User: My target is protein ninH from a Salmonella phage: MTHTVKTIPDMLIETYGNQTEVARRLSCHRNTVRRYLYDKEARYHAIVNGVLMIHQGGRGIYDRNQH

My starting antibody Fv is: VH: EVQLVQSGAEVKKPGASVKVSCKASGYTLTDYDMHWVRQAPGQGLEWIGGIIIFLDTAKYRQKFQGRVTMTADTSTSTVYMELSSLRSEDTAVYYCARDGVDEETGLTPFGFDVWGQGTLVTVSS VL: DVQVTQSPSSLSASVGDRVTITCRSSQSLSDDFDNDPLSWYLHKPGKAPQLLIYEASNRASGVPDRFSGSGSGTDFTLTISSLQPEDFATYYCMQYDDEPTTFGQGTKVEIK

Predicted structure:
């Protein structure tokens, strides 16, 4: 079984910088794409099998709420 | 510390081109977008376009499409804007502006947090 | 394109006055984190614009407490609680929700 893991920067490379297209593929707001534009190391987000997942990086490890 | 220093004023004739430079210091150029904004005499601020430097990808306001090119030279930490087929209505002060984010996280867009000093471009016969 | 329209286009005020400037967007501004992608700038002739407020209500570093931003959706407000001599300038809102990024037409705040 193989899973794909990408970042928003990876998808921007694939779409030639098209933030709106990346937002459409991830079903998120374009400004969310802009927010993670430079998270190249996946510190605060990841895309797993095409689904955007947001880390609560820098927040306490016991906070399970998504913000 | 963080600075954007632009090239000097230019006087051009209609139909010519101008290339304005914007040298960045105090930060890593490829970690931020760069935008260009102008103000014609008696007018408000007008966004021209922006470049995502690490992708070497630019987007332009439609009215400038075909006349403007934005590029970056990471070896000199300099961004350029070239505007061709100049007209008298292109007379304006041109600014480069960094699209700000938290430098530690790369998150939380700030809008244009650092601006160059501006470059006056005068287009006249 | 998303348009933002400021009101008023100009105003006259005295030092110490409370000043309110509004910015209205042609469509609702929003992101996935309940922030509004709307910023405010101060611009004086001969100087570069200065960022005052980002995401509708967050003061930029070094901006005095008398500046505040509020609003959401389509209606946004910049308030200067007690106008100072250095605050006489032209103010612009800018939306960065959608491309192209657009500025309001500006509001000139003049001494009365």
């Amino acid at each position: 079984m193989t899973h794909t893991v990408k970042t928003i920067p990876d998808m921007l490379i694939e779409t030639y910088g098209n933030q709106t297209e990346v937002a459409r593929r991830l079903s998120c707001h374009r400004n969310t794409v802009r927010r993670y534009l430079y998270d190249k190391e996946a510190r605060y987000h990841a895309i797993v099998n095409g689904v955007l997942m947001i880390h609560q990086g820098g927040r306490g490890i016991y906070d399970r709420n998504q913000h | 510390e963080v600075q954007l220093v632009q090239s000097g004023a230019e006087v051009k004739k209609p139909g010519a081109s101008v290339k304005v430079s914007c040298k960045a210091s105090g930060y890593t150029l490829t970690d931020y977008d760069m935008h260009w904004v102008r103000q014609a005499p008696g007018q408000g601020l007008e966004w021209i376009g922006g470049i995502i430097i690490f992708l070497d990808t630019a987007k332009y306001r439609q009215k400038f499409q075909g006349r403007v090119t934005m590029t970056a030279d990471t070896s000199t930490s300099t961004v350029y804007m070239e505007l061709s087929s100049l007209r008298s209505e292109d007379t304006a002060v041109y600014y480069c502006a960094r699209d700000g984010v938290d430098e530690e996280t790369g998150l939380t867009p700030f809008g244009f947090d650092v601006w160059g000093q501006g470059t006056l471009v005068t287009v006249s016969s | 394109d998303v348009q933002v329209t400021q009101s008023p286009s100009s105003l006259s005020a005295s030092v110490g006055d409370r000043v309110t400037i509004t910015c209205r967007s042609s469509q609702s501004l929003s992101d996935d984190f309940d922030n509004d992608p709307l910023s405010w700038y101060l611009h004086k002739p001969g100087k570069a614009p200065q960022l005052l407020i980002y995401e509708a209500s967050n003061r930029a570093s070094g901006v005095p407490d008398r500046f505040s931003g509020s609003g959401s959706g389509t209606d946004f407000t910049l308030t200067i609680s007690s106008l100072q001599p250095e605050d006489f300038a032209t103010y612009y809102c800018m939306q960065y929700d959608d491309e192209p990024t657009t500025f309001g037409q500006g509001t000139k705040v003049e001494i009365k």

How does it sit?

Model: All structures and binding effects here are computed, not measured. H: and L: mark the antibody's heavy and light chains, each numbered sequentially; target residues have no prefix.

CDR-H2 covers a hydrophobic patch including L12, I13 and L37, while CDR-H3 lies against R34, R35, Y36 and Y44. The light chain meets H29, R30 and R35.

User: H:D99 forms a salt bridge with R34, and L:F33 rests against T32, R35 and Y36. If H:D99G/L:F33L were the only difference, would binding remain the same?

Model: Yes, predicted binding is about the same, so the start remains the incumbent. Glycine loses the bridge and leucine keeps only Y36. New hydrogen bonds from H:T108 to R34 may compensate.

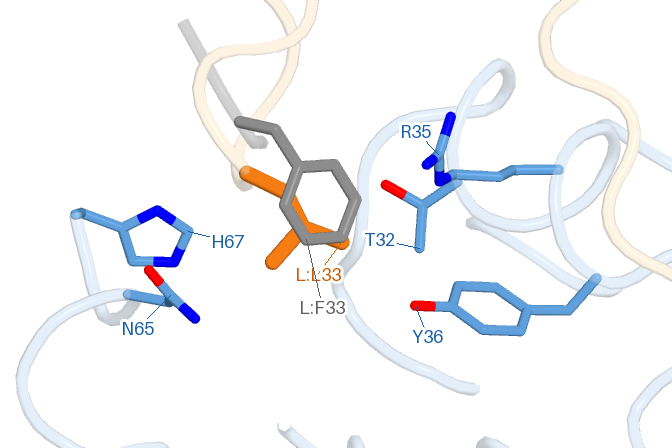
L:F33L beside T32, R35 and Y36, with the old side chain gray, the new one orange and target residues blue. In every panel, a dashed line is a polar contact in that particular model; a bond that most other predictions lack is treated as absent in the text.

User: H:T108 only grazes R35. Is binding lower or higher after H:T108G?

Model: Higher in the prediction, making this the incumbent. Glycine forms a backbone-to-backbone hydrogen bond with R35, perhaps because removing the branched threonine lets the loop settle closer.

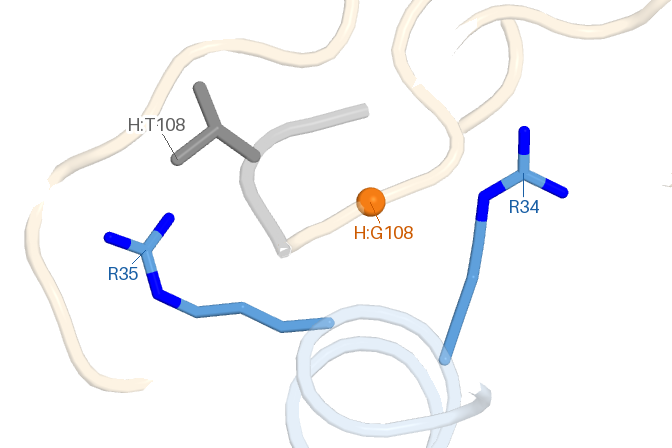
H:T108G near R34 and R35, with the old binder overlaid on the new pose.

User: H:P109 contacts R34 and L37, with a backbone hydrogen bond to R34. Does H:P109N make the antibody less effective?

Model: No, it is predicted to bind about equally, and the incumbent stays. Asparagine hydrogen-bonds to N31 and R34, apparently an even trade for proline's packing.

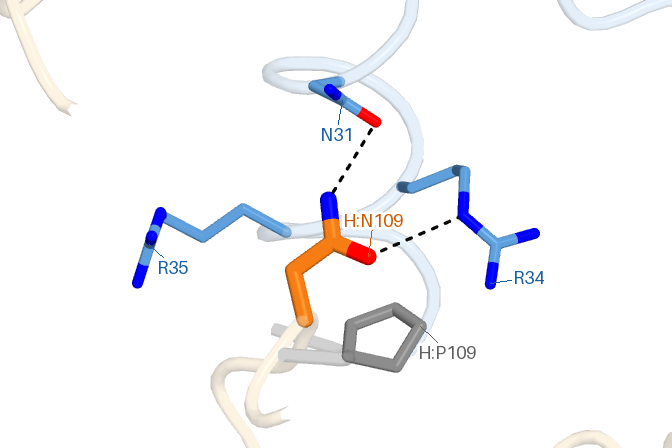
H:P109N near N31, R34 and R35, with the old binder overlaid on the new pose.

User: The backbone of L:D97 hydrogen-bonds to R30. After L:D97Q, does binding go down?

Model: No, computed binding stays level, so aspartate remains. Glutamine only brushes R30 and N31, but gains elsewhere, including H:V101 against Y38, may offset that.

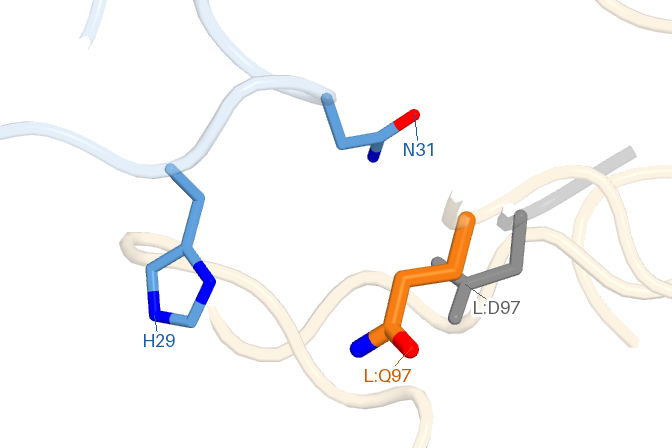
L:D97Q beside H29 and N31.

User: H:G106 lightly touches Y38. What is your verdict on H:G106H?

Model: Slightly favourable for predicted binding, and it is carried forward. Histidine also makes only glancing contact with Y38, so the contacts do not explain the gain.

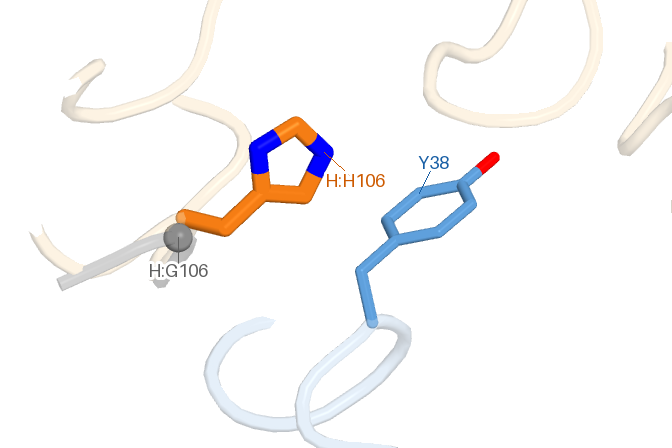
H:G106H beside Y38.

User: H:T57 skims Y16 and G17. With H:T57I alone, would binding remain the same?

Model: Yes, it is expected to, and the incumbent stands. Isoleucine packs against both residues, but extra contact here seems to count for little.

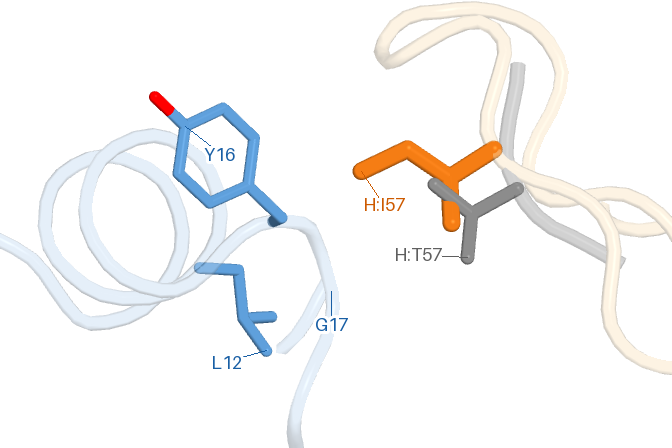
H:T57I near L12, Y16 and G17.

User: H:G108 has that backbone bond to R35. Is binding lower or higher after H:G108D?

Model: Lower, as modelled, so the variant is dropped. Aspartate keeps the bond and adds salt bridges to R35 and R64. However, H:I52 and H:F54 leave L37, and H:D99 loses R34, which together may outweigh the new charge pairs.

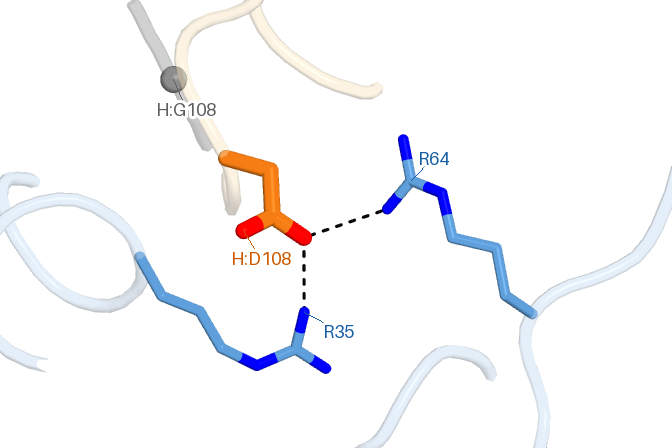
H:G108D with R35 and R64.

User: H:F54 lies against P9, L37, Y38 and K40. Does H:F54M weaken binding?

Model: No, predicted binding is comparable, and phenylalanine stays. Methionine retains Y38 and K40, suggesting that a flexible hydrophobic side chain can substitute for the ring.

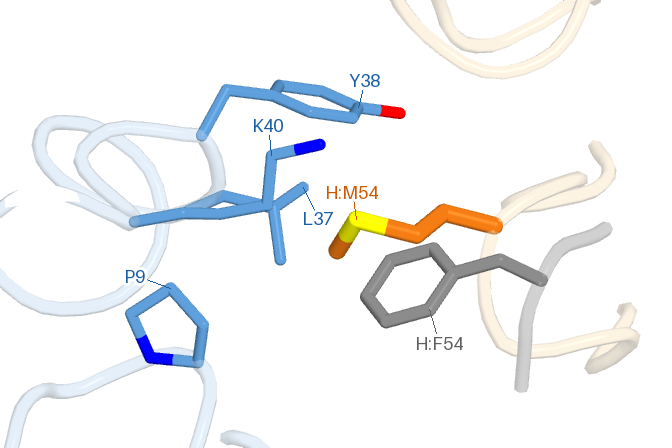
H:F54M among P9, L37, Y38 and K40.

User: H:D99 pairs with R34, while H:H106 brushes Y38 and L:N35 brushes R35. Does binding fall after H:D99G/H:H106G/L:N35I?

Model: Yes, it falls in the prediction, and none is kept. H:99 loses its bridge, though H:D33 picks up R34; the other two positions still make only faint contact. Undoing the helpful histidine may contribute, but the effects cannot be separated.

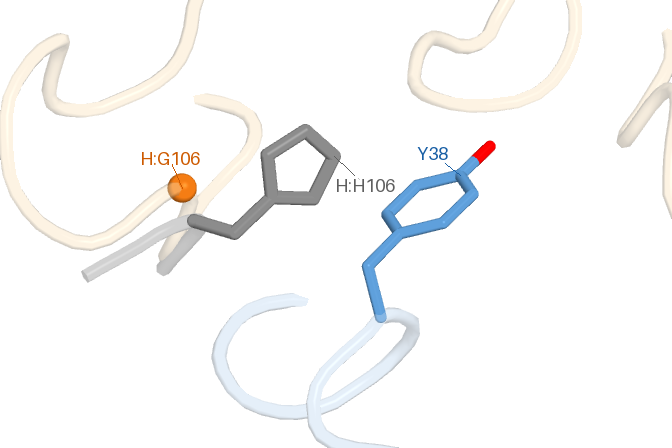
H:H106G beside Y38.

User: H:G108 bonds to the R35 backbone, and L:Y96 grazes R30, N31 and R34. How would you judge H:G108D/L:Y96M?

Model: Unfavourable: computed binding drops, so the incumbent holds. Aspartate again bridges R35 and R64, while methionine just reaches R34. The H:F54 contact with L37 and the H:D99 bridge disappear again, suggesting the same trade as with aspartate alone.

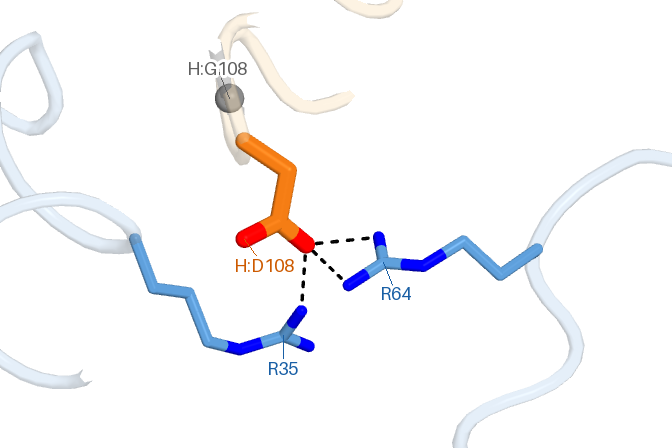
H:G108D near R35 and R64.

User: H:Y32 skims Y38, L:S30 skims H29, and L:F33 packs against R35 and Y36. Would H:Y32H/L:S30T/L:F33L leave binding unchanged?

Model: No, it is predicted to increase slightly, and all three join the incumbent. Each new residue touches the target only lightly. The benefit may be indirect, since L:D31 gains contacts with H29 and N31, but no single mutation can take credit.

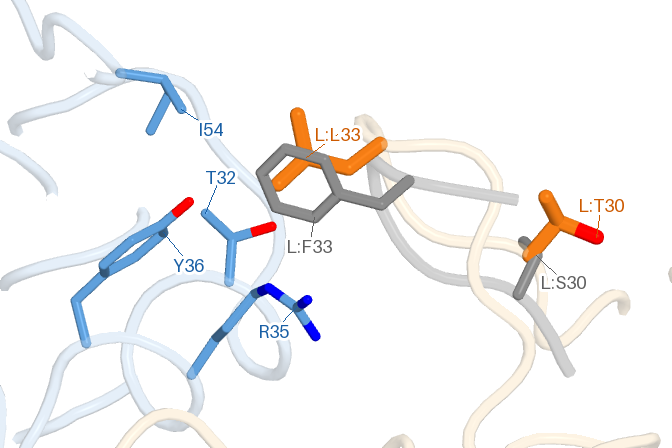
L:F33L and L:S30T, with T32, R35, Y36 and I54.

User: Now H:D31 pairs with K40, H:H106 rests on Y38, and H:G108 keeps its R35 bond. Is binding lower or higher after H:D31S/H:H106G/H:G108Y?

Model: Lower by prediction, so these are discarded. Serine loses the K40 bridge and glycine leaves Y38. Tyrosine keeps the backbone bond and presses against R34, L37 and Y38. The pose shifts, possibly to accommodate its bulk, though any of the three could contribute.

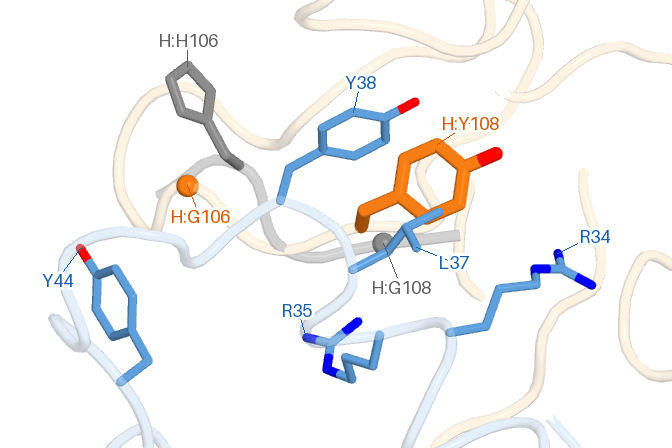
H:G108Y and H:H106G, with R34, R35, L37, Y38 and Y44.

User: H:H106 contacts Y38, H:F110 has no stable target partner, and L:E99 packs and pairs with R30. Does H:H106G/H:F110Y/L:E99D make binding less effective?

Model: Yes, modelled binding weakens, and the incumbent stays. Glycine barely reaches R35 and Y38, tyrosine finds no steady partner, and the shorter aspartate keeps the R30 bridge without the packing. Reduced packing is a plausible shared cause.

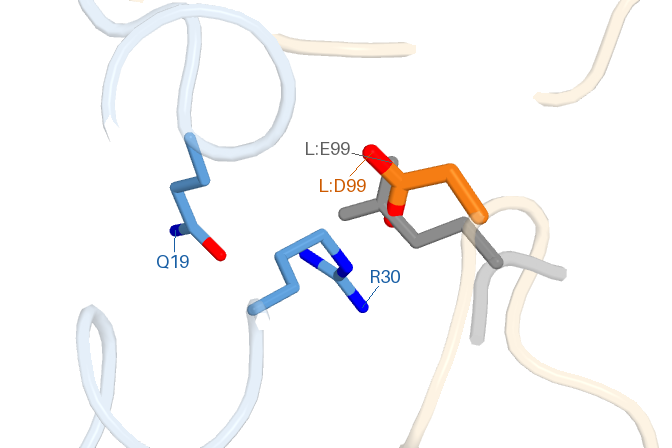
L:E99D near Q19 and R30.

User: H:F110 still lacks a partner, and L:Y96 brushes R30 and N31. After H:F110G/L:Y96M, does binding go down?

Model: No, it is predicted to stay level, and neither is adopted. Glycine's backbone bonds to R34, while methionine packs against R34 and makes a backbone bond to R30. Losses elsewhere, including H:T105 on Y44 and H:H106 on Y38, may cancel these gains.

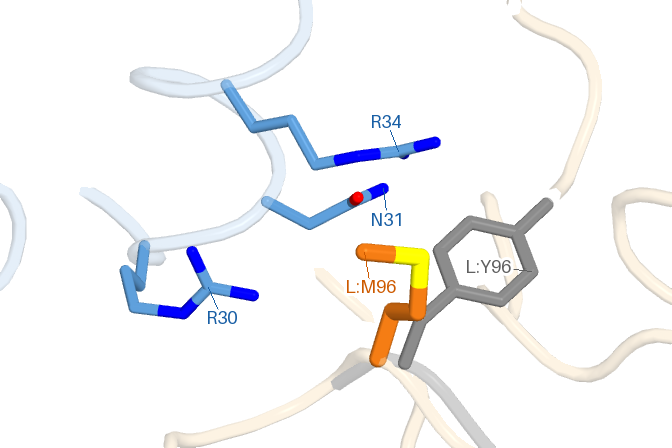
L:Y96M with R30, N31 and R34.

User: H:D31 has its salt bridge to K40. What is the verdict on H:D31M?

Model: Neutral: computed binding is flat, so aspartate stays. Methionine lies against Y38 and K40, apparently replacing the charge pair with packing of similar value.

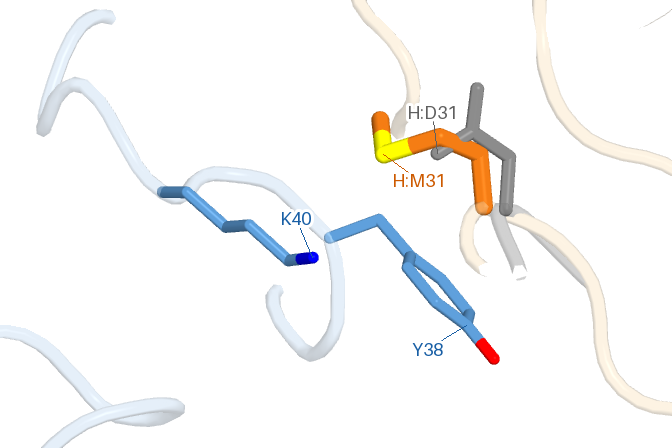
H:D31M beside Y38 and K40.

User: H:G108 bonds to the R35 backbone, and L:P37 rests against N31. If H:G108D/L:P37S were the only change, would binding remain the same?

Model: No, it is predicted to increase, and this becomes the incumbent. Serine hydrogen-bonds to N31. Aspartate keeps the backbone bond and packs against R34 and R35 without its earlier salt bridges, while H:F54 stays on L37. Serine may permit a better fit for aspartate, but it is never tested alone, and the incumbent has also changed since the earlier aspartate variants.

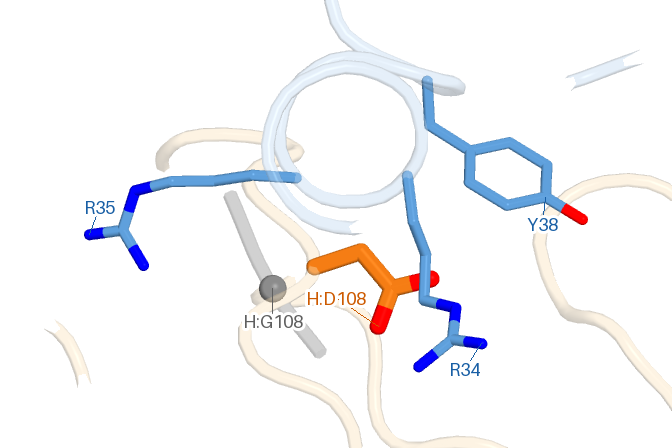
H:G108D with R34, R35 and Y38.

User: Which design is best overall?

Model: That last variant: VH: EVQLVQSGAEVKKPGASVKVSCKASGYTLTDHDMHWVRQAPGQGLEWIGGIIIFLDTAKYRQKFQGRVTMTADTSTSTVYMELSSLRSEDTAVYYCARDGVDEETHLDPFGFDVWGQGTLVTVSS VL: DVQVTQSPSSLSASVGDRVTITCRSSQSLTDDLDNDSLSWYLHKPGKAPQLLIYEASNRASGVPDRFSGSGSGTDFTLTISSLQPEDFATYYCMQYDDEPTTFGQGTKVEIK

It carries H:Y32H/H:G106H/H:T108D/L:S30T/L:F33L/L:P37S. Its predicted binding is far better than the start's, with moderate confidence in the modelled interface.

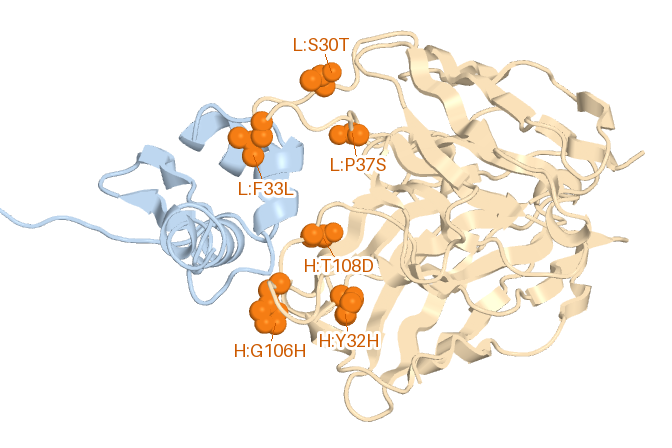
The final complex, with the target pale blue, the binder pale orange and side chains that differ from the start as orange spheres.

User: What does this target want from a binder?

Model: The predictions favour hydrophobic side chains at H:52, H:54 and H:55 over L12, I13 and L37, with H:L107 against Y36 and Y44. Histidine at H:106, beside Y38, helps slightly. The light chain supplies polar partners: L:D32 and L:D97 for H29, L:S37 for N31, and acidic L:E55 for R35.

At H:108, the predictions favour a backbone bond to R35, made by glycine or, in the final setting with L:S37, by aspartate. They argue against adding salt bridges at the expense of existing contacts. Returning H:106 to glycine or placing bulky tyrosine at H:108 also looks risky, though both appear only alongside other mutations.